# Side-chain swaps in a nanobody against Roseibium immunity protein 8

The starting design was a nanobody modelled with all three of its binding loops (CDR1, CDR2 and CDR3) against immunity protein 8 of a Roseibium polymorphic toxin system. All structures and outcomes described here were computed, and none came from an assay.

Target sequence: MTGKLYVVRWEFSYAGNGFQPIFDIREIPPADDLTMLARLTINDTGKFYGDDFGITILCGRDRYNVRQSGKQKASWKFIKCERFDPDEVEAQILALVDRCASDRFEQWMDCLRKHFNWEYEGMKPAPY

Starting design: EVQLVESGGGLVQAGGSLRLSCVASGIITDDQFLAWYRQPPGNERDWVATIWADLTFYADSVKGRFTVSRDNAKNTLYLQMNSLEPEDTATYYCWDAFRGIWGQGTLVTVSS

Predicted complex (target, then binder):
């Protein structure tokens, strides 16, 4: 009865390539340190449409180089890793998405918004 | 609809300074990747700078001269440009990398 969620599009960017989009995480070689944006298109149909959700990947020393008054904020959406391993990061992202699976749209949307940055967060709805 | 609006461009002599602003019509937070790009006349759009949380990232061509910052209370992204060179002449765009939206651009012309 639990619905399934699909990541139908992956997009990655980081400073090492001037934030040019990369669509296959395995094109990014393993590294000790990395800060990377992952932008995911997620839905419950598996078709190539849907809202985008973002999450930041912090690996190695970059977990500790974040300069913010001395602490991480609870509202930040990120995954920490000891070093950047593409397969492990993909698996962590998929596990996080799978935790939000539900057969009710409101439930999986609310869950995704807790764990990811939703592209429309804080926007006003269009007028009718 | 969320919009990004750049301002602060203009004509400046080489060696001068300008500060660009990008005001968002929606809320921005420090958990968003916000960026500046530029498009020199007749060329492709090039990445300039990105900010996320307390981290800033710069293209090699602007390191030490440009500073990106934001004021979340004003929903505004800034680009401080110092020691400007004629090669910095371009239309500058802000980009919300996460929402996939661009501003309309502001022209910076650096005269020799």
């Amino acid at each position: 009865m639990t619905g399934k969620l699909y990541v139908v599009r992956w997009e990655f960017s980081y400073a090492g390539n001037g934030f040019q989009p990369i669509f296959d995480i395995r094109e990014i070689p393993p590294a000790d340190d990395l800060t990377m944006l992952a932008r995911l298109t997620i839905n419950d149909t598996g078709k190539f449409y849907g809202d985008d959700f973002g999450i930041t990947i912090l690996c190695g020393r970059d977990r500790y180089n974040v300069r913010q008054s001395g602490k991480q904020k609870a509202s930040w959406k990120f995954i920490k890793c000891e070093r950047f391993d593409p397969d492990e990061v993909e698996a962590q992202i998929l596990a996080l998405v799978d935790r939000c699976a539900s057969d009710r749209f409101e439930q999986w949307m609310d869950c995704l918004r807790k764990h990811f940055n939703w592209e429309y967060e804080g926007m006003k709805p269009a007028p009718y | 609809e969320v919009q990004l609006v750049e301002s602060g461009g203009g004509l400046v002599q080489a060696g001068g300074s300008l500060r660009l602003s990008c005001v968002a019509s929606g809320i921005i937070t420090d958990d968003q990747f916000l960026a500046w790009y530029r498009q020199p006349p007749g060329n492709e759009r090039d990445w300039v700078a990105t900010i996320w949380a307390d981290l800033t990232f710069y293209a090699d061509s602007v390191k030490g001269r440009f500073t990106v910052s934001r004021d979340n209370a004003k929903n505004t992204l800034y680009l401080q440009m110092n020691s400007l060179e004629p090669e910095d002449t371009a239309t500058y765009y802000c980009w919300d990398a996460f929402r996939g939206i661009w501003g309309q651009g502001t022209l910076v012309t650096v005269s020799s």

Residues are numbered sequentially along each chain, not by an antibody scheme. In CDR1, Asp30 and Asp31 lay against target Trp76. Binder Phe33, Trp47, Thr50 and Phe57 surrounded target Phe19, while Trp52, Asp54 and Leu55 of CDR2 met the helix bearing target Val66. In CDR3, Phe98 rested on target Phe53, Gly54 and Asn117 to Glu119, and Arg99 hydrogen-bonded to the nearby target backbone.

## Trial 1: serine in place of Asp31, asparagine in place of Arg99

Predicted affinity was far lower with these two swaps than for the starting design. Asp31 had hydrogen-bonded to target Asn117 and the Lys77 backbone, and Arg99 to the backbone of target Glu119 and Glu121. The variant could not be placed reliably, so its contacts were unknown, and neither swap could be singled out.

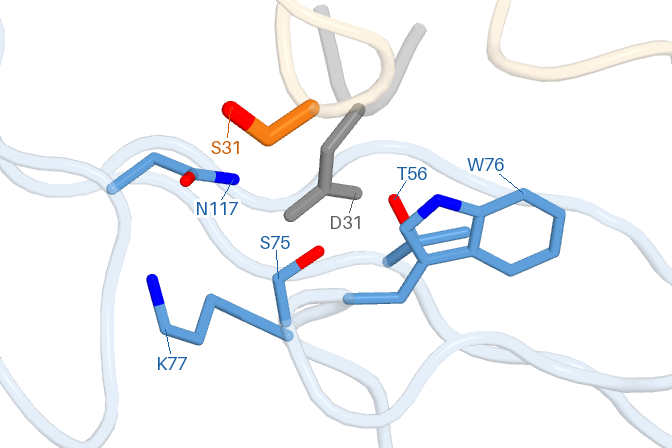
Serine in place of Asp31 is overlaid on the earlier pose near target Trp76, Lys77 and Asn117, with the old side chain gray, the new one orange and target residues blue. In every panel, a dashed line is a polar contact in that particular model; some don't hold up in repeat predictions, and the text doesn't count them.

## Trial 2: proline in place of Asp30

Proline at this CDR1 position also lowered predicted affinity sharply. Asp30 had formed a salt bridge with target Lys73 and leaned on Trp76. No dependable pose emerged, but proline removes the charge and restricts the backbone, either of which may have unsettled the loop.

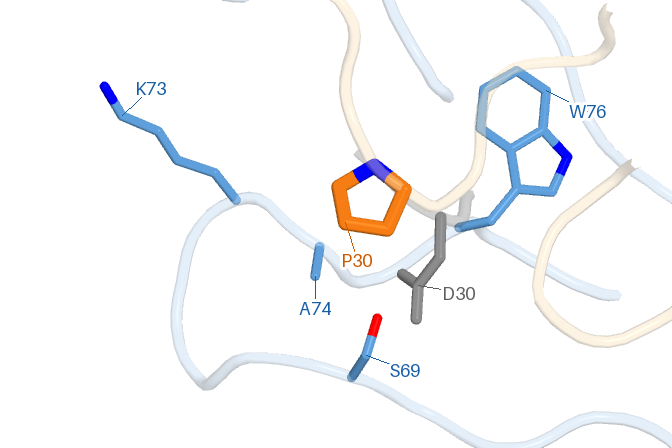
Proline in place of Asp30 is shown with target Lys73 and Trp76.

## Trial 3: methionine in place of Ala97

Methionine raised predicted affinity, and the variant became the working design. The small CDR3 alanine had only grazed target Leu37 and Arg39. Met97 reached target Phe19, and its backbone hydrogen-bonded to Arg39. Covering more nonpolar surface probably helped outweigh the loss of a hydrogen bond from the binder's Asp31 backbone to target Asn117.

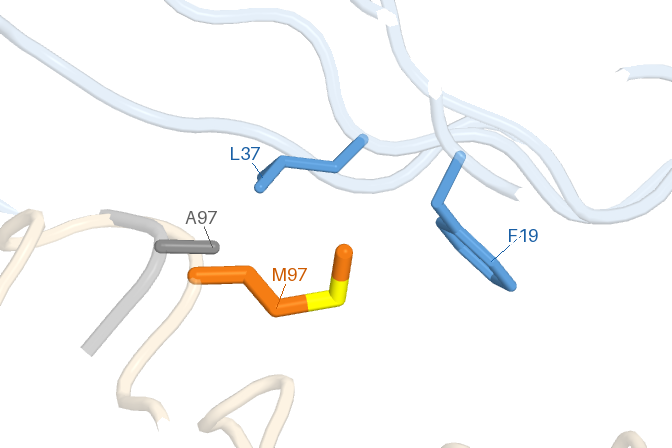
Methionine in place of Ala97 is shown with target Phe19 and Leu37.

## Trial 4: phenylalanine in place of Leu55

This CDR2 swap left predicted affinity far below that of the working design. Leu55 had touched target Thr35, Asp62, Asn65 and Val66. Phenylalanine kept only the last two, and binder Trp52 lost its hydrogen bond to target Thr56. The larger, rigid ring may have fitted poorly beside the helix.

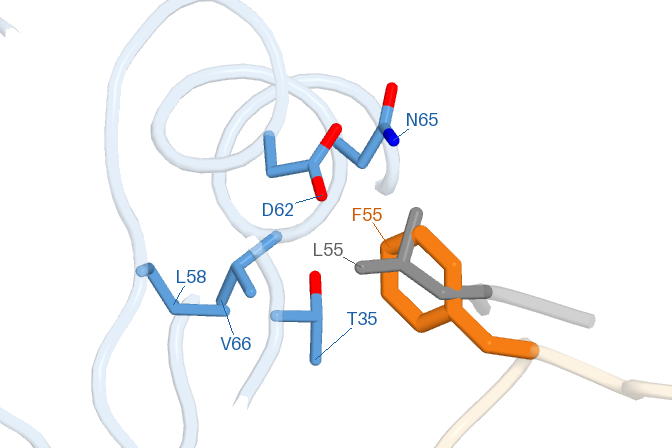
Phenylalanine in place of Leu55 appears with target Thr35, Asp62, Asn65 and Val66.

## Trial 5: glutamine in place of Asp30, tyrosine in place of Phe33

Together, these CDR1 swaps gave much lower predicted affinity. Asp30 had contacted target Trp76 and hydrogen-bonded to Gln72, whereas glutamine only brushed Ser75. Tyr33 hydrogen-bonded to target Thr56 and kept Leu37, but gave up the phenylalanine's contacts with Phe19 and Thr35. Binder Asp31 also lost its bond to target Asn117. Either swap could have been responsible.

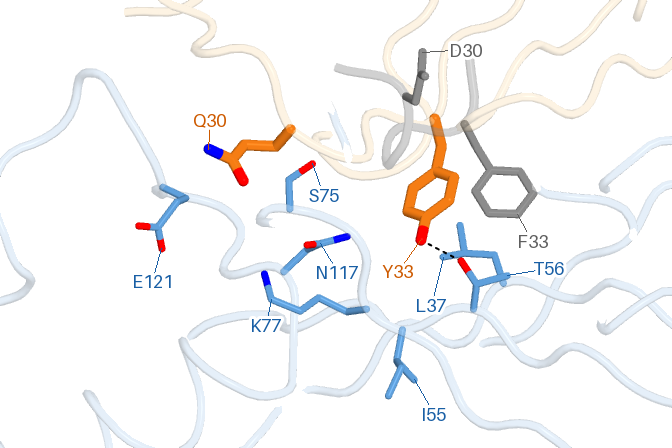
Glutamine in place of Asp30 and tyrosine in place of Phe33 appear with target Leu37, Thr56, Ser75 and Asn117.

## Trial 6: glutamate in place of Thr50

Predicted affinity fell steeply with glutamate at this CDR2 position. Thr50 had rested against target Phe19, while Glu50 hydrogen-bonded to the backbone of target Gly16. The binder shifted, and its Asp31 lost the bonds to target Lys77 and Asn117. A carboxylate, which is costly to bury, probably suited the aromatic neighbour poorly.

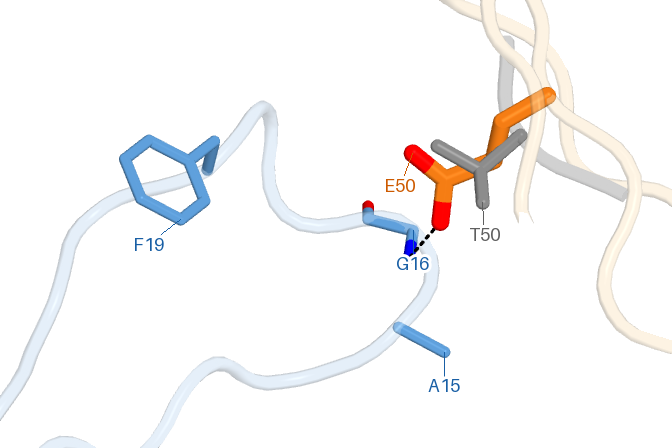
Glutamate in place of Thr50 is shown with target Ala15, Gly16 and Phe19.

## Trial 7: leucine in place of Asp31

The leucine variant had far lower predicted affinity. Its nonpolar side chain could not replace the aspartate's hydrogen bonds to target Lys77 and Asn117, and it found no stable contact. The binder moved, with Phe33 leaving target Phe19 and Thr35 for Trp76, which suggested that Asp31 helped set the pose.

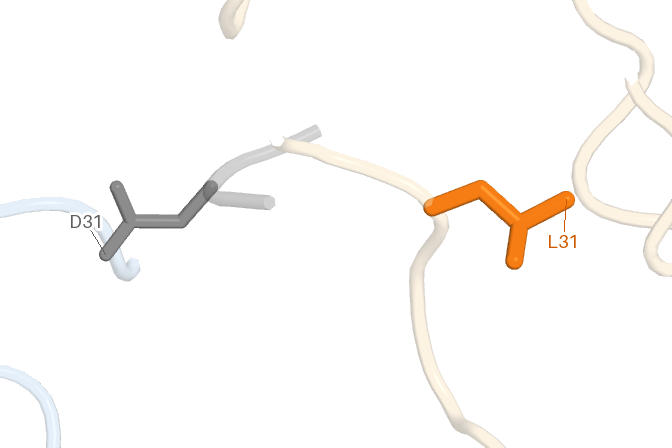
Leucine in place of Asp31 is shown with the old binder overlaid on the new pose and no target residue near enough to draw.

## Trial 8: serine in place of Thr50

Serine made predicted affinity much lower. It lacks only threonine's methyl group, yet it scarcely reached target Phe19. Binder Phe33 and Leu55 also lost contact with target Thr35, and new contacts elsewhere did not compensate. Together with the glutamate result, this suggested a need for compact nonpolar contact with Phe19.

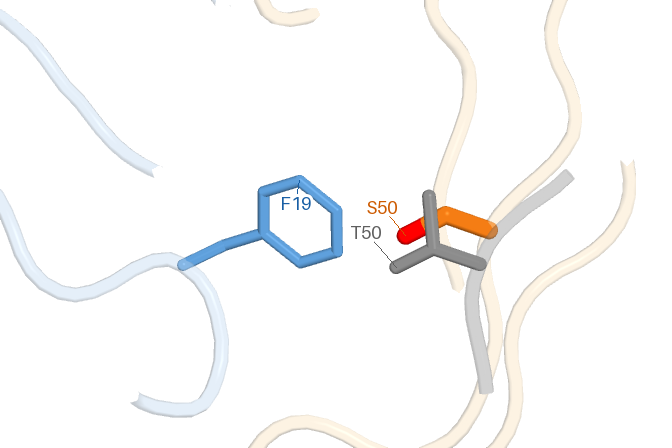
Serine in place of Thr50 appears beside target Phe19.

## Trial 9: lysine in place of Gly100

Predicted affinity was higher with lysine, which joined Met97 in the working design. The CDR3 glycine had hardly met target Arg39. Lys100 lay along that residue and formed a salt bridge with target Glu11, while binder Met97 gained contact with target Leu37. These gains apparently outweighed the nearby positive charges of target Arg9 and Arg39.

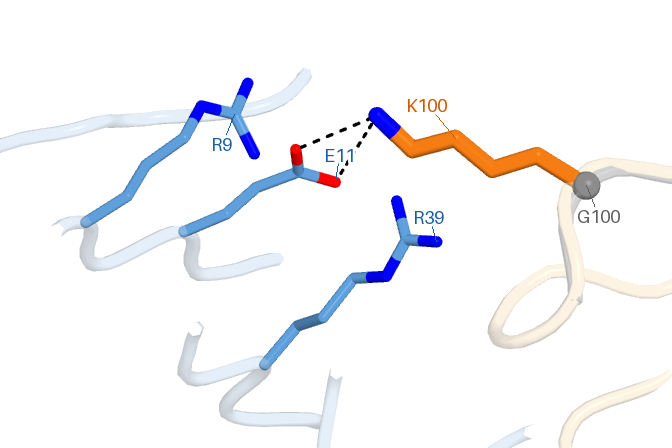
Lysine in place of Gly100 is shown with target Arg9, Glu11 and Arg39.

## Trial 10: arginine in place of Phe57

A large drop in predicted affinity followed this CDR2 swap. Phe57 had covered target Ala15, Phe19 and Thr35. Arginine kept only Ala15 and formed a salt bridge with target Asp62, while binder Asp54 paired with target Arg67. The new charge pairs seemed a poor exchange for aromatic packing against Phe19.

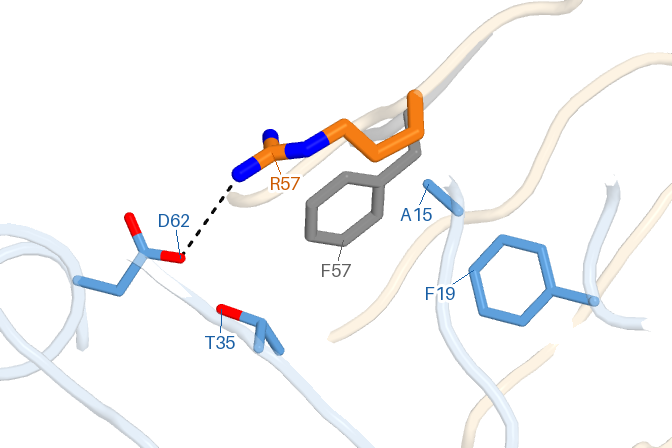
Arginine in place of Phe57 appears with target Ala15, Phe19, Thr35 and Asp62.

## Trial 11: lysine in place of Arg99

Predicted affinity was about the same with lysine, so Arg99 stayed. Arginine had bonded to the backbone of target Glu119 and Glu121 and touched Met123, whereas lysine merely skimmed Glu119. Those CDR3 contacts therefore appeared to contribute little.

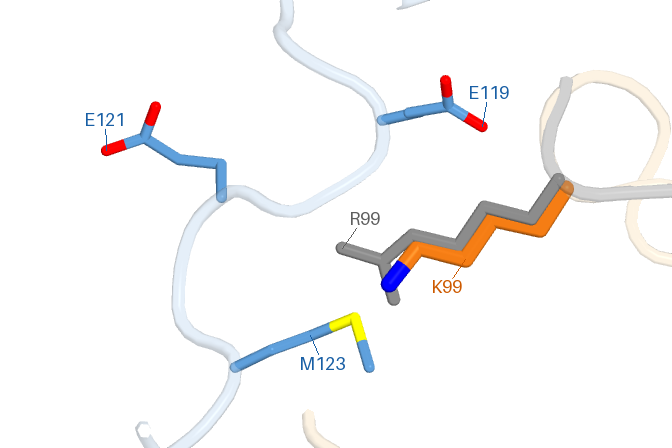
Lysine in place of Arg99 is shown with target Glu119, Glu121 and Met123.

## Trial 12: threonine in place of Leu55

Threonine left predicted affinity essentially unchanged and was not kept. It traded the leucine's packing for a hydrogen bond to target Asn65. Binder Trp52 lost its bond to target Thr56, as in trial 4, so that loss alone was unlikely to explain the earlier drop. Phenylalanine's bulk was the likelier cause.

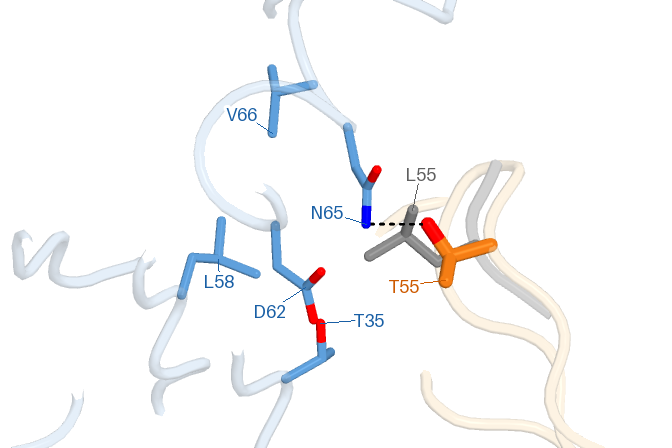
Threonine in place of Leu55 appears with target Thr35, Asp62, Asn65 and Val66.

## Trial 13: histidine in place of Asp54

This CDR2 swap made no clear difference to predicted affinity, and Asp54 remained. Both side chains touched target Ser69, and histidine also reached Lys71. Extra contact with this polar patch seemed to add little.

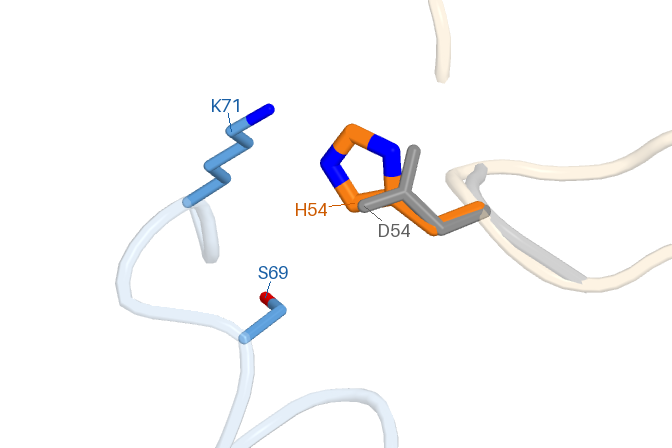
Histidine in place of Asp54 is shown with target Ser69 and Lys71.

## Trial 14: lysine in place of Asp30

Reversing this charge gave far lower predicted affinity. Asp30 had leaned on target Trp76, but lysine only grazed Ser75, and binder Asp31 lost its hold on target Trp76, Lys77 and Asn117. Alongside the proline and glutamine variants, this suggested that a short acidic residue helped seat CDR1 against a lysine-rich stretch of the target.

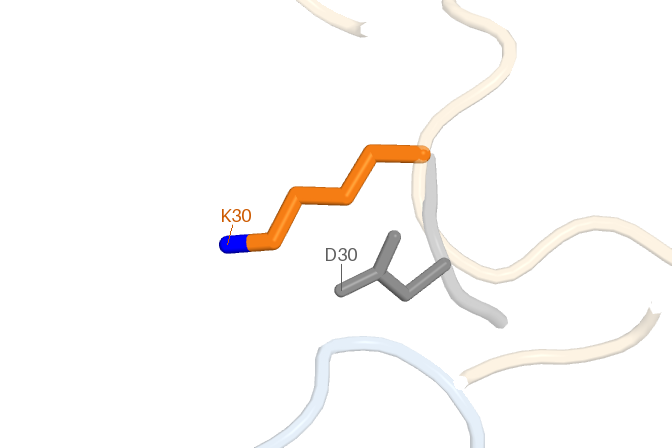
Lysine in place of Asp30 is shown with the old binder overlaid on the new pose and no target residue within drawing range.

## Trial 15: tryptophan in place of both Phe33 and Phe57

Predicted affinity rose with the two tryptophans, and both entered the working design. Trp33 kept the contacts with target Phe19, Thr35, Leu37 and Thr56, added Met36, and hydrogen-bonded to Thr56, as an indole ring can and a phenyl ring cannot. Trp57 covered target Ala15, Phe19 and Thr35 as before. Although the contacts changed more at position 33, neither swap was tested alone, so the gain belonged to the pair.

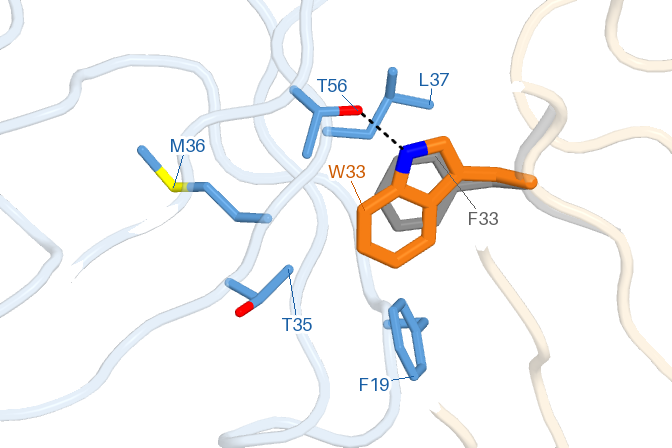
Tryptophan in place of Phe33 appears with target Phe19, Thr35, Met36, Leu37 and Thr56.

## Trial 16: histidine in place of Asp54, tyrosine in place of Trp57

With this pair, predicted affinity held roughly level, and neither swap was adopted. In the working design, Asp54 now had a hydrogen bond to target Ser69 and a salt bridge with Lys71, whereas histidine simply touched Ser69. Tyr57 lost target Thr35 but, unlike arginine, kept Phe19, consistent with a preference for an aromatic ring there.

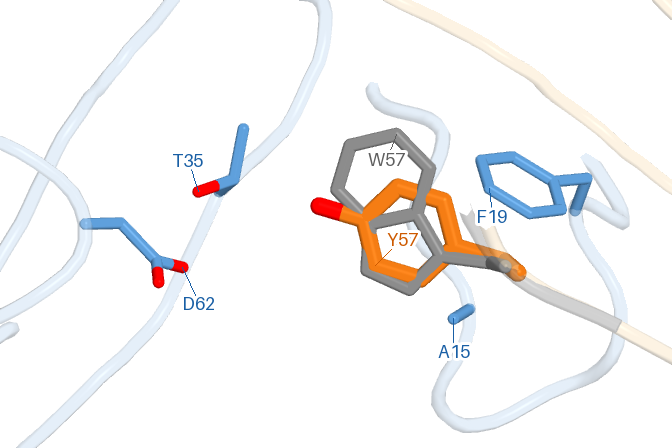
Tyrosine in place of Trp57 is shown with target Ala15, Phe19 and Thr35.

## Trial 17: asparagine in place of Asp54, isoleucine in place of Met97

These swaps also left predicted affinity about where it was, and the working design stood. Asn54 exchanged target Ser69 and Lys71 for contact with Val66 and hydrogen bonds to the backbone of Asn65 and Arg67. Ile97 touched target Phe19 and Leu37 just as methionine had, suggesting that another sizeable nonpolar residue could serve.

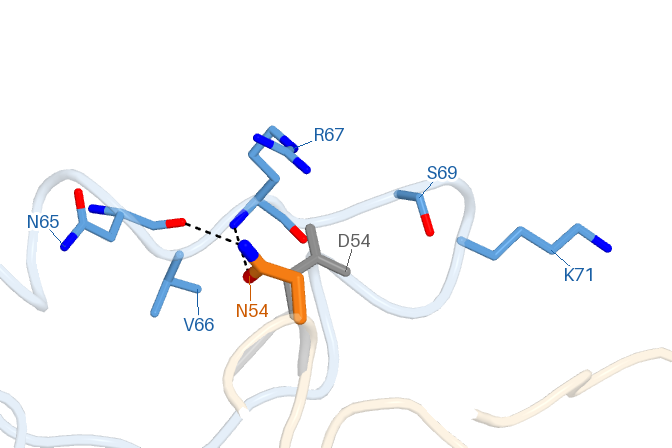
Asparagine in place of Asp54 appears with target Asn65, Val66, Arg67, Ser69 and Lys71.

## Trial 18: isoleucine in place of Lys100

Isoleucine lowered predicted affinity. It still lay against target Arg39 but could not form the salt bridge with Glu11, and binder Met97 lost target Leu37. Since glycine had also fared less well than lysine, the charge pair probably mattered beyond simply filling the space.

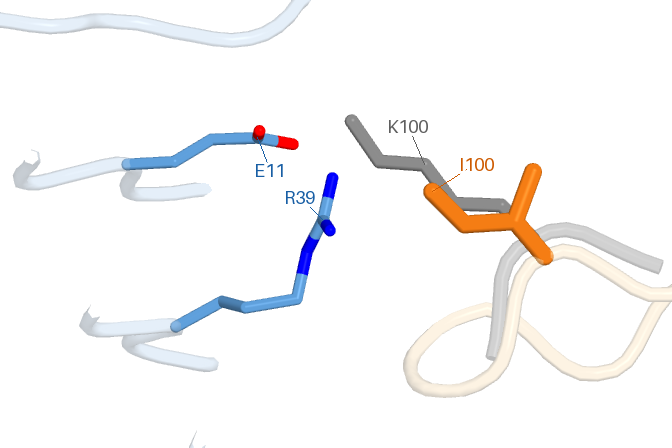
Isoleucine in place of Lys100 is shown with target Glu11 and Arg39.

## Trial 19: tyrosine in place of Asp31

Predicted affinity was lower with tyrosine, and Asp31 was retained. The aspartate's contacts with target Trp76, Lys77 and Asn117 gave way to faint ones with Gln68 and Gln72. Binder Asp30 and Ala53 also came off Trp76. Like leucine, the ring appeared unable to stand in for a small hydrogen-bonding carboxylate.

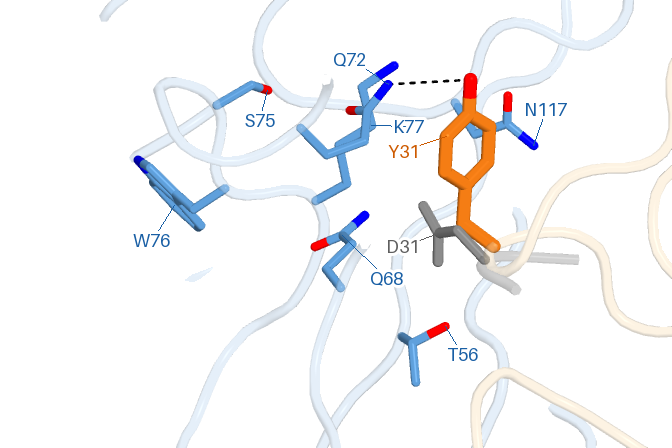
Tyrosine in place of Asp31 appears with target Gln68, Gln72, Trp76, Lys77 and Asn117.

## The final design

The best design was the one from trial 15, carrying tryptophan in place of Phe33 and Phe57, methionine in place of Ala97 and lysine in place of Gly100. Its predicted affinity was far higher than that of the starting design, and its interface was modelled with confidence.

Final design: EVQLVESGGGLVQAGGSLRLSCVASGIITDDQWLAWYRQPPGNERDWVATIWADLTWYADSVKGRFTVSRDNAKNTLYLQMNSLEPEDTATYYCWDMFRKIWGQGTLVTVSS

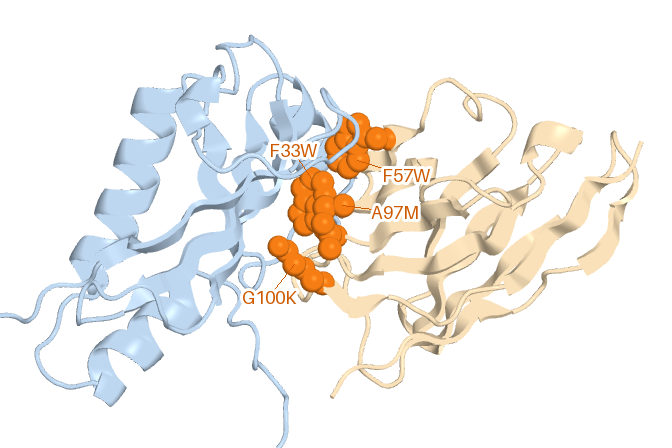
The final complex is shown with the target pale blue, the binder pale orange and the side chains that differ from the start as orange spheres.

## What the predictions favored

The predictions favored nonpolar cover over target Phe19, Thr35 and Leu37. On the binder, this meant aromatic rings at 33 and 57, with paired tryptophans ahead of paired phenylalanines, along with threonine at 50 and methionine or possibly isoleucine at 97. The favored charges were Asp30 and Asp31 beside target Trp76, and Lys100 opposite target Glu11. Binder Trp47, Trp52 and Phe98 also lined the interface but were never varied, while positions 54, 55 and 99 tolerated some polar replacements.

The changes to avoid, by these predictions, were replacing either CDR1 aspartate, shrinking or charging Thr50, placing a bulky ring at 55, trading the ring at 57 for arginine, and removing the positive charge at 100.